Researcher: The target is a CHASE3 domain-containing protein from Cytobacillus praedii: MTGTPVCWTKMFKSFLSFKDFKEDLMIESDGIRGYLLSGDSIYLTDYDMARKRLHQRIEELMKTTVDNDAKQIVTELRNLHTNFEDISDSAIKFKITNNEAS

The starting antibody Fv, numbered sequentially along each chain, is: VH: EVQLVESGGGLVKPGGSLRLSCAASGFTFSNTWMNWVRQAPGKGLEWVGRIDSKEYGYPTDYAAPVKGRFTISRDDSKNTLYLQMNSLKSEDTAVYYCTTYELADVNGPPFQYWGQGTLVTVSS VL: QSVLTQPPSVSGAPGQRVTISCTGSSSNIRAGRFVYWYQQLPGTAPKLIIYGNSERLSGVPDRFSASKSGPSASLAITGLQAEDEADYYCQSLGDGPNSGLVFGTGTKVTVL

Structure prediction before any mutation:
Amino acid sequence: MTGTPVCWTKMFKSFLSFKDFKEDLMIESDGIRGYLLSGDSIYLTDYDMARKRLHQRIEELMKTTVDNDAKQIVTELRNLHTNFEDISDSAIKFKITNNEAS
Amino acid sequence: EVQLVESGGGLVKPGGSLRLSCAASGFTFSNTWMNWVRQAPGKGLEWVGRIDSKEYGYPTDYAAPVKGRFTISRDDSKNTLYLQMNSLKSEDTAVYYCTTYELADVNGPPFQYWGQGTLVTVSS
Amino acid sequence: QSVLTQPPSVSGAPGQRVTISCTGSSSNIRAGRFVYWYQQLPGTAPKLIIYGNSERLSGVPDRFSASKSGPSASLAITGLQAEDEADYYCQSLGDGPNSGLVFGTGTKVTVL
């Protein structure tokens, strides 16, 4: 029949146990923005760690999520984060090239 | 095994100069961002400055109290970080540590490895 | 200039719990910055114990825990032991050029 209430509860608790998930997204975004505005690579320290931590948590969710509707939500989250990373990496490389030309 | 070893500390008069070295081993030094951090006797930790990796073209940044007097450099062929300290003042008296942000070929968080420090004393 | 404020000292008996606060301005350890914690035993270099607000380094006992809420962070030591007697520092990124790494003012933990 449908997925059990326990299965949904475990998935939501697992997702919500990433209490810092929203904060990690903010740290990732603030780090890339700080670097792009200033050229100071110190801002990439938090970006890199937040990015890796989010990637790891999303992959853990992909492996442990059994409900099909929940899997689709996690897949969309993974795609959005991957797109953000691709855009961010391109922006970083462009900034490095411009600093090199200075 | 990652190691960072500072050297070159000693006694120097105000207005003098001193050059510190940090010898690194156990990782790919050219891929790392290196920092100098100091600690005055009985006081807290204070960031001095940093030099970025080869990929970024070796930019540097300094804390305000030392900017213009201290220069950070590195020689990737020797796996060595340097701190040139000029126009030294009594408030520069401290133990100086090197530490690294990123270890591309050793997994782990930033700032996991520190040297044991070298003492600089600036006294009349 | 950025400042991370810690109490100068805290103390507890063996087995007790102590907490160390670390408070910055809105430009320090707000939502956009990670907090790191260091233990410094007398006569030694600082040792990273907590990174990414709450993650323990391998080998750090689980009686050490940390959290962050807005501009405030906290390190807790439960089951206090004699070897926990040390200086503790929080650290975050600074908020502009010449700010680099910002360390807390430091807290001496005394085991009674």
């Amino acid at each position: 029949m449908t997925g059990t209430p326990v299965c949904w509860t475990k998935m939501f608790k697992s997702f919500l146990s990433f209490k810092d998930f929203k904060e990690d997204l903010m740290i990732e975004s603030d780090g890339i923005r700080g670097y792009l505005l200033s050229g100071d690579s110190i801002y990439l320290t938090d970006y890199d760690m937040a990015r890796k931590r989010l990637h790891q948590r999303i992959e853990e969710l992909m492996k442990t999520t059994v409900d099909n509707d929940a899997k689709q939500i996690v897949t969309e989250l993974r795609n959005l984060h991957t797109n953000f990373e691709d855009i961010s990496d391109s922006a970083i490389k462009f900034k490095i090239t411009n600093n090199e030309a200075s | 095994e990652v190691q960072l070893v500072e050297s070159g500390g000693g006694l120097v008069k105000p207005g003098g100069s001193l050059r510190l070295s940090c010898a690194a081993s156990g990782f790919t030094f050219s891929n790392t961002w290196m920092n100098w951090v100091r600690q005055a006797p009985g006081k807290g930790l204070e960031w001095v400055g940093r030099i970025d990796s080869k990929e970024y073209g070796y930019p540097t940044d300094y804390a305000a109290p030392v900017k213009g007097r201290f220069t950070i450099s590195r020689d990737d062929s020797k796996n060595t970080l340097y701190l040139q300290m000029n126009s030294l003042k009594s408030e520069d008296t401290a133990v100086y540590y090197c530490t690294t942000y990123e270890l591309a070929d050793v997994n782990g968080p930033p700032f996991q490895y520190w040297g044991q420090g070298t003492l600089v004393t600036v006294s009349s | 200039q950025s400042v991370l404020t810690q109490p100068p000292s805290v103390s507890g008996a063996p087995g007790q719990r102590v907490t160390i606060s670390c408070t910055g301005s809105s430009s320090n350890i707000r939502a956009g910055r990670f907090v790191y914690w260091y233990q410094q035993l007398p006569g030694t270099a600082p040792k990273l114990i907590i990174y990414g607000n709450s993650e323990r380094l391998s080998g750090v006992p689980d009686r050490f825990s940390a959290s962050k809420s807005g501009p405030s962070a906290s390190l807790a030591i439960t089951g206090l032991q004699a070897e926990d007697e040390a200086d503790y520092y929080c650290q975050s990124l600074g908020d502009g050029p010449n700010s680099g790494l910002v360390f807390g003012t430091g807290t001496k933990v005394t085991v009674l």

Where does it sit?

Modeller: On a mostly helical surface, chiefly between target Lys19 and Arg57, where acidic and basic residues surround hydrophobic ones such as Ile27 and Met49. VH meets the stretch from Asp40 to Thr45, while VL reaches across to Glu23, Asp30 and Arg53. All structures and binding effects here are computer predictions, not measurements.

Researcher: What does VL G32F do in CDR-L1?

Modeller: It leaves predicted binding about the same. Gly32 only grazes the target, whereas phenylalanine rests against target Met26 and Ile27. VH Ala104 gains a backbone hydrogen bond to target Lys52, but VH Tyr101 loses contact with Thr45, so gains and losses may cancel. The starting design remains our template, the best so far.

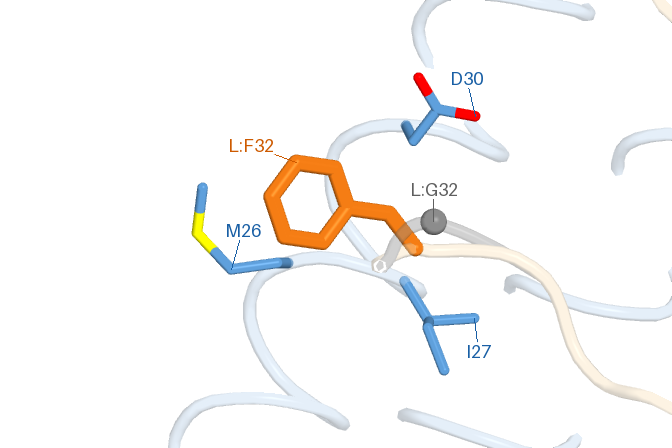
VL G32F near target Met26, Ile27 and Asp30, with the old side chain gray, the new one orange and target residues blue. In every panel, a dashed line is a polar contact in that particular model; some don't hold up in repeat predictions, and the text doesn't count them.

Researcher: And VL R30W, in the same loop?

Modeller: The predicted effect is neutral, and the change is not kept. Arg30 just brushes target Asp30, and tryptophan finds no lasting partner. The salt bridge from VL Arg33 to target Asp30 also disappears, at no evident cost.

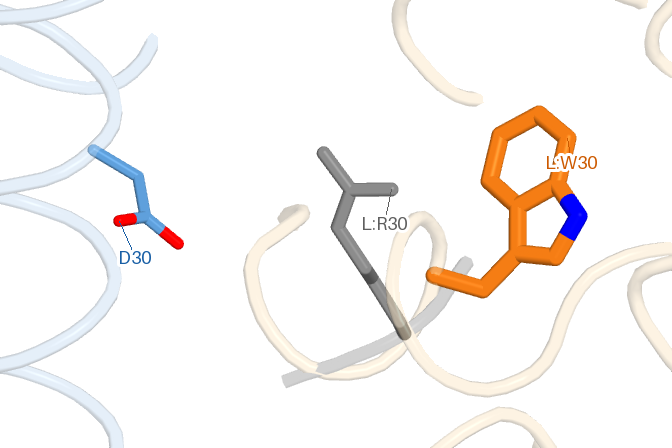
VL R30W with target Asp30.

Researcher: What about VL S54Y in CDR-L2?

Modeller: This design is a far better predicted binder and becomes the template. Serine has no stable contact, but tyrosine lies against target Asp20 and Arg53 and hydrogen bonds to Arg53 and Arg57. It probably suits this charged patch because the ring offers a broad surface to long side chains while the hydroxyl reaches polar partners.

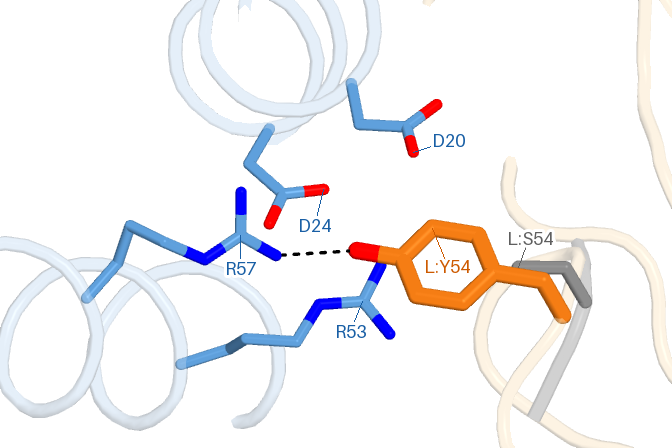
VL S54Y with target Asp20, Asp24, Arg53 and Arg57.

Researcher: How does VL R33Y fare?

Modeller: Its predicted effect is negative, so Arg33 stays. In this template the arginine lightly touches target Glu23, Ile27, Tyr43 and Asp46, while tyrosine settles against Tyr43. That contact may not repay the loss of a positive charge near acidic residues.

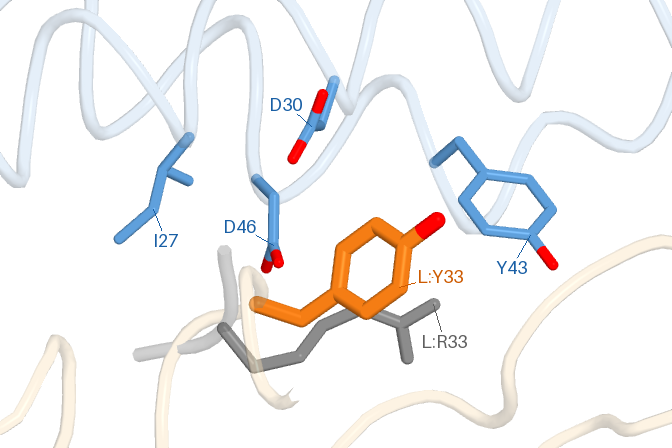
VL R33Y with target Ile27, Asp30, Tyr43 and Asp46.

Researcher: What happens with VH W33A in CDR-H1?

Modeller: Predicted binding hardly moves, and the template stands. Tryptophan leans on target Ser41 and Ile42, and alanine keeps no regular contact. A large side chain can evidently sit at the interface while contributing little.

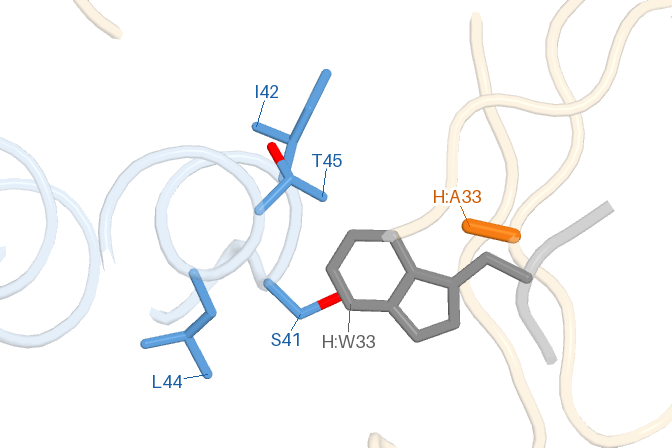
VH W33A with target Ser41, Ile42, Leu44 and Thr45.

Researcher: Suppose we pair VH Y101F with VL Y54L?

Modeller: We get a far poorer predicted binder, with no reliable placement on the target, and keep neither. In the template, VH Tyr101 in CDR-H3 touches and hydrogen bonds to target Thr45, and VL Tyr54 hydrogen bonds to Arg53 and Arg57. Both changes remove a hydroxyl, and leucine also gives up the ring. The earlier gain from Tyr54 makes its loss a likely cause, but this pair cannot separate the two.

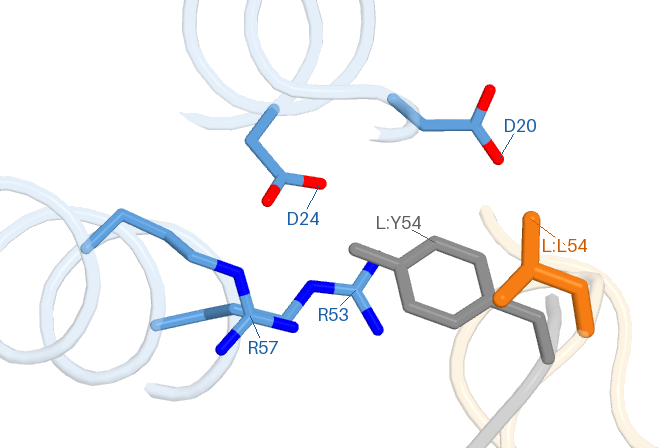
VL Y54L with target Asp20, Asp24, Arg53 and Arg57.

Researcher: What about VH L103F with VL G32L/F34L?

Modeller: The predicted effect is strongly negative, and the template is unchanged. VH Leu103 and VL Gly32 make only glancing contacts, but VL Phe34 nestles among target Ile27, Asp46, Met49 and Ala50, its backbone hydrogen bonded to Asp46. Leucine may fill that space less well. The new complex is too uncertain to inspect, however, and any of the three could be responsible.

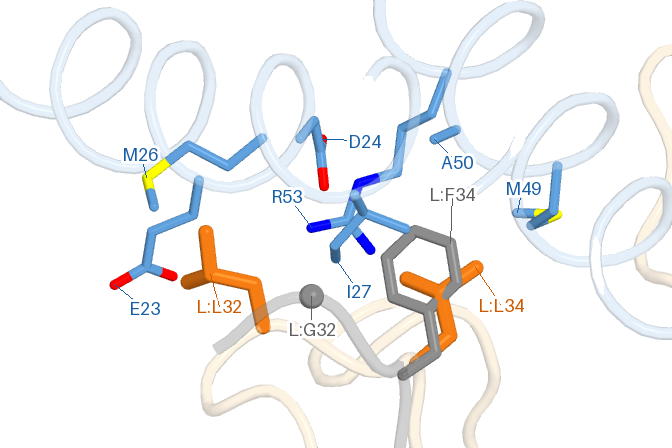
VL G32L/F34L with target Glu23, Asp24, Met26, Ile27, Met49, Ala50 and Arg53.

Researcher: And VL G32A/R33K/F34Y?

Modeller: That makes a better predicted binder, and all three enter the template. Ala32 sits against target Asp30, and Lys33 forms a salt bridge with it, where glycine and arginine had only faint contacts. Tyr34 preserves the contacts of phenylalanine and adds a hydrogen bond to target Asp24. Each plausibly helps on this acidic surface, but none can be credited alone.

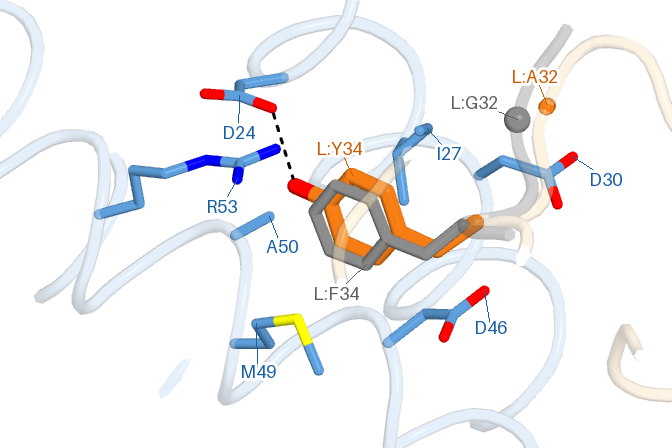
VL G32A/F34Y with target Asp24, Ile27, Asp30, Asp46, Met49, Ala50 and Arg53.

Researcher: What comes of VL Y34R/G52P?

Modeller: A large negative effect is predicted, with no dependable binding arrangement, so both are dropped. Arginine replaces the ring lying against target Ile27 and Met49 with a flexible, charged chain. Proline restricts the CDR-L2 backbone just where Gly52 hydrogen bonds to target Arg53. Either could be disruptive.

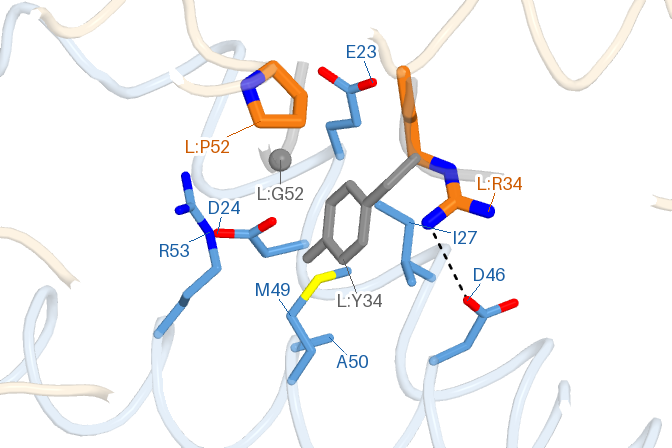
VL Y34R/G52P with target Glu23, Asp24, Ile27, Asp46, Met49, Ala50 and Arg53.

Researcher: And VL G52A by itself?

Modeller: It is a poorer predicted binder, so glycine stays. Alanine touches target Met49 and Arg53, but the backbone hydrogen bond to Arg53 goes. VL Tyr36 also loses its hydrogen bond to target Asp46, and VH Tyr56 its contact with Ser41. Even a methyl group seems enough to disturb the fit here.

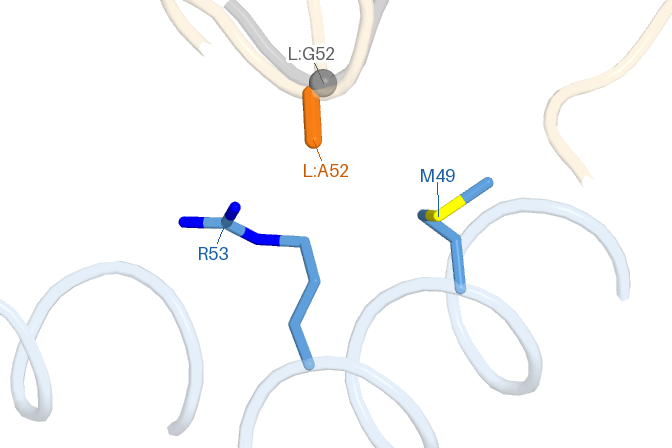
VL G52A with target Met49 and Arg53.

Researcher: How about VH Y56D/P110R with VL G100W?

Modeller: This design is a much poorer predicted binder and is set aside, its position on the target unresolved. In the template, VH Tyr56 in CDR-H2 contacts target Tyr35, Ser41, Leu44 and Ile96, while VH Pro110 in CDR-H3 meets Thr45 and Met49. Charges may suit these largely nonpolar contacts badly. Tryptophan could also crowd CDR-L3, where VL Gly100 skims target Ile42. Their separate effects are unknown.

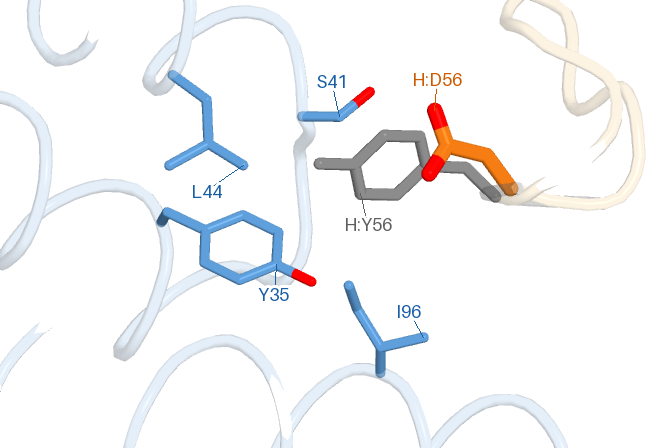
VH Y56D laid onto the template's pose, with target Tyr35, Ser41, Leu44 and Ile96.

Researcher: What does VL Y34Q do alone?

Modeller: Its predicted effect is sharply negative, so Tyr34 is retained. No trustworthy complex emerges. Glutamine could in principle hydrogen bond to target Asp24, but it lacks the flat surface that tyrosine presents to Ile27, Met49 and Ala50. This single change suggests that hydrogen bonding ability is not enough here.

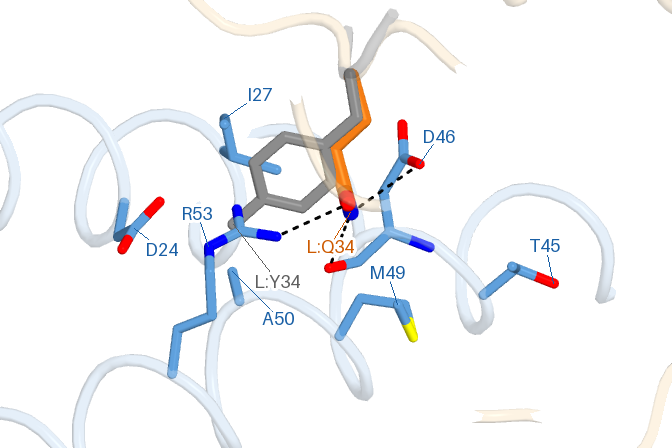
VL Y34Q with target Asp24, Ile27, Thr45, Asp46, Met49, Ala50 and Arg53.

Researcher: And VL Y51D/G96T?

Modeller: The result is a far poorer predicted binder that cannot be placed with confidence, and neither change is adopted. Framework Tyr51 rests on target Met49, a poor partner for aspartate. Gly96 in CDR-L3 hydrogen bonds through its backbone to target Tyr43, and a branched threonine might alter that geometry. Either or both may explain the loss.

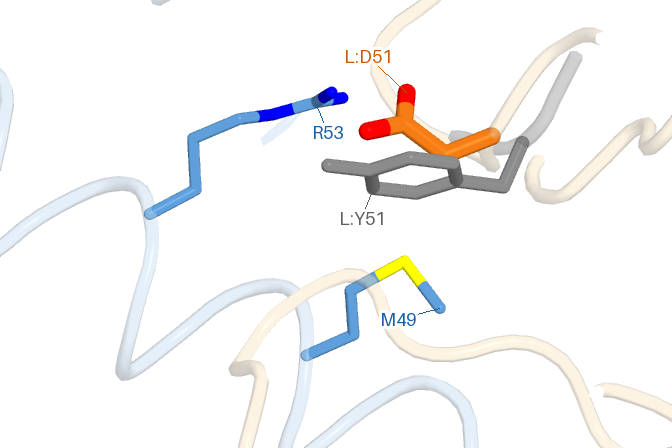
VL Y51D laid onto the template's pose, with target Met49 and Arg53.

Researcher: What about VH L103V with VL A32R?

Modeller: The predicted effect is positive, and both join the template. VH Leu103 has no persistent contact at this stage, while valine lightly touches target Asp48 and Lys52. VL Arg32 lies against target Met26, whereas alanine met Asp30. Its charge may suit the acidic surroundings, though it forms no salt bridge. These modest shifts do not clearly explain the gain or show which change supplies it.

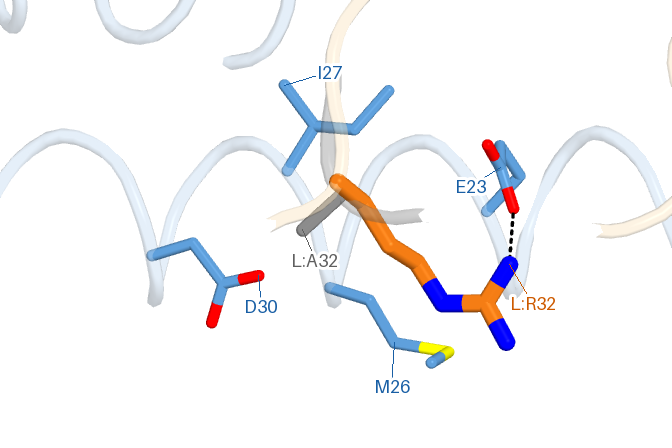
VL A32R with target Glu23, Met26, Ile27 and Asp30.

Researcher: What does VH A104T do in CDR-H3?

Modeller: Essentially nothing to predicted binding, so alanine remains. Neither residue holds a contact with the target, which may be why the swap is tolerated.

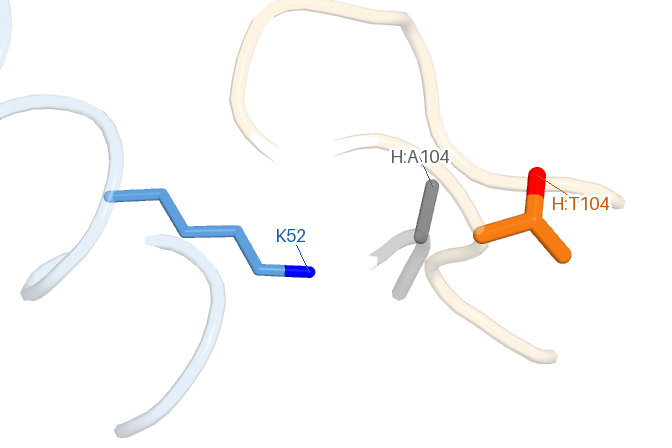
VH A104T with target Lys52.

Researcher: And VL Y34P?

Modeller: It gives a much poorer predicted binder, with no convincing fit, and is not carried forward. Proline removes the aromatic ring and the hydroxyl that bonds to target Asp24. It also lacks a backbone NH and may reshape the loop, endangering the backbone hydrogen bond to Asp46.

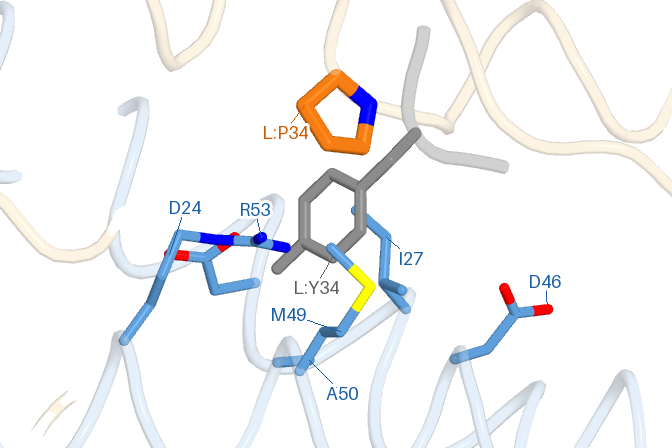
VL Y34P with target Asp24, Ile27, Asp46, Met49, Ala50 and Arg53.

Researcher: Which design comes out best overall?

Modeller: The one carrying VH L103V and VL G32R/R33K/F34Y/S54Y relative to the start. It is a far better predicted binder than the starting Fv, although its modelled interface is only moderately certain. Its sequence is: VH: EVQLVESGGGLVKPGGSLRLSCAASGFTFSNTWMNWVRQAPGKGLEWVGRIDSKEYGYPTDYAAPVKGRFTISRDDSKNTLYLQMNSLKSEDTAVYYCTTYEVADVNGPPFQYWGQGTLVTVSS VL: QSVLTQPPSVSGAPGQRVTISCTGSSSNIRARKYVYWYQQLPGTAPKLIIYGNYERLSGVPDRFSASKSGPSASLAITGLQAEDEADYYCQSLGDGPNSGLVFGTGTKVTVL

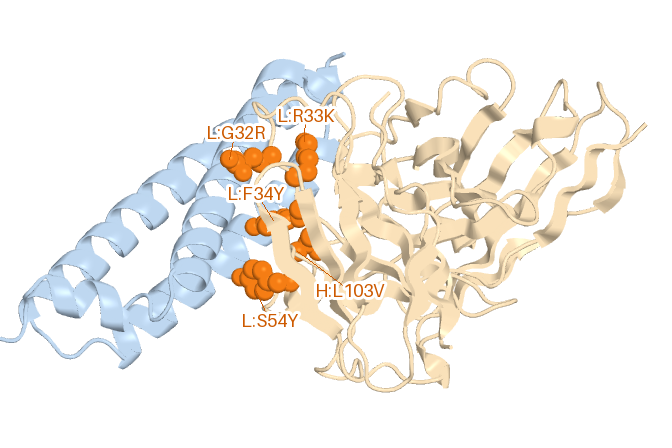
The final complex, with the target pale blue, the binder pale orange and side chains that differ from the start as orange spheres.

Researcher: So what does this target want from a binder?

Modeller: The predictions favor two aromatic anchors on VL. At position 34, a ring fits among target Ile27, Asp46, Met49 and Ala50, with tyrosine also reaching Asp24. At position 54, tyrosine engages target Asp20 and Arg53 and gives the clearest gain from a single change. They also favor glycine at VL 52, with its backbone bond to Arg53, and more tentatively positive side chains at VL 32 and 33, near the target's acidic residues.

Around these, VL Tyr36, VL Tyr51 and VH Pro110 cover target Met49, VH Tyr56 meets Leu44 and Ile96, and VH Tyr101 meets Thr45. Salt bridges link VH Arg50 to Asp40, VH Asp105 to Lys52, VL Glu55 to Arg53 and Arg57, and VL Lys68 to Glu23. None of these supporting residues is changed in isolation, so their importance is less certain, while VH 33, VH 104 and VL 30 tolerate the swaps tried.

The predictions argue against losing the ring at VL 34, adding a side chain at VL 52 and, less firmly, putting charges into the hydrophobic contacts.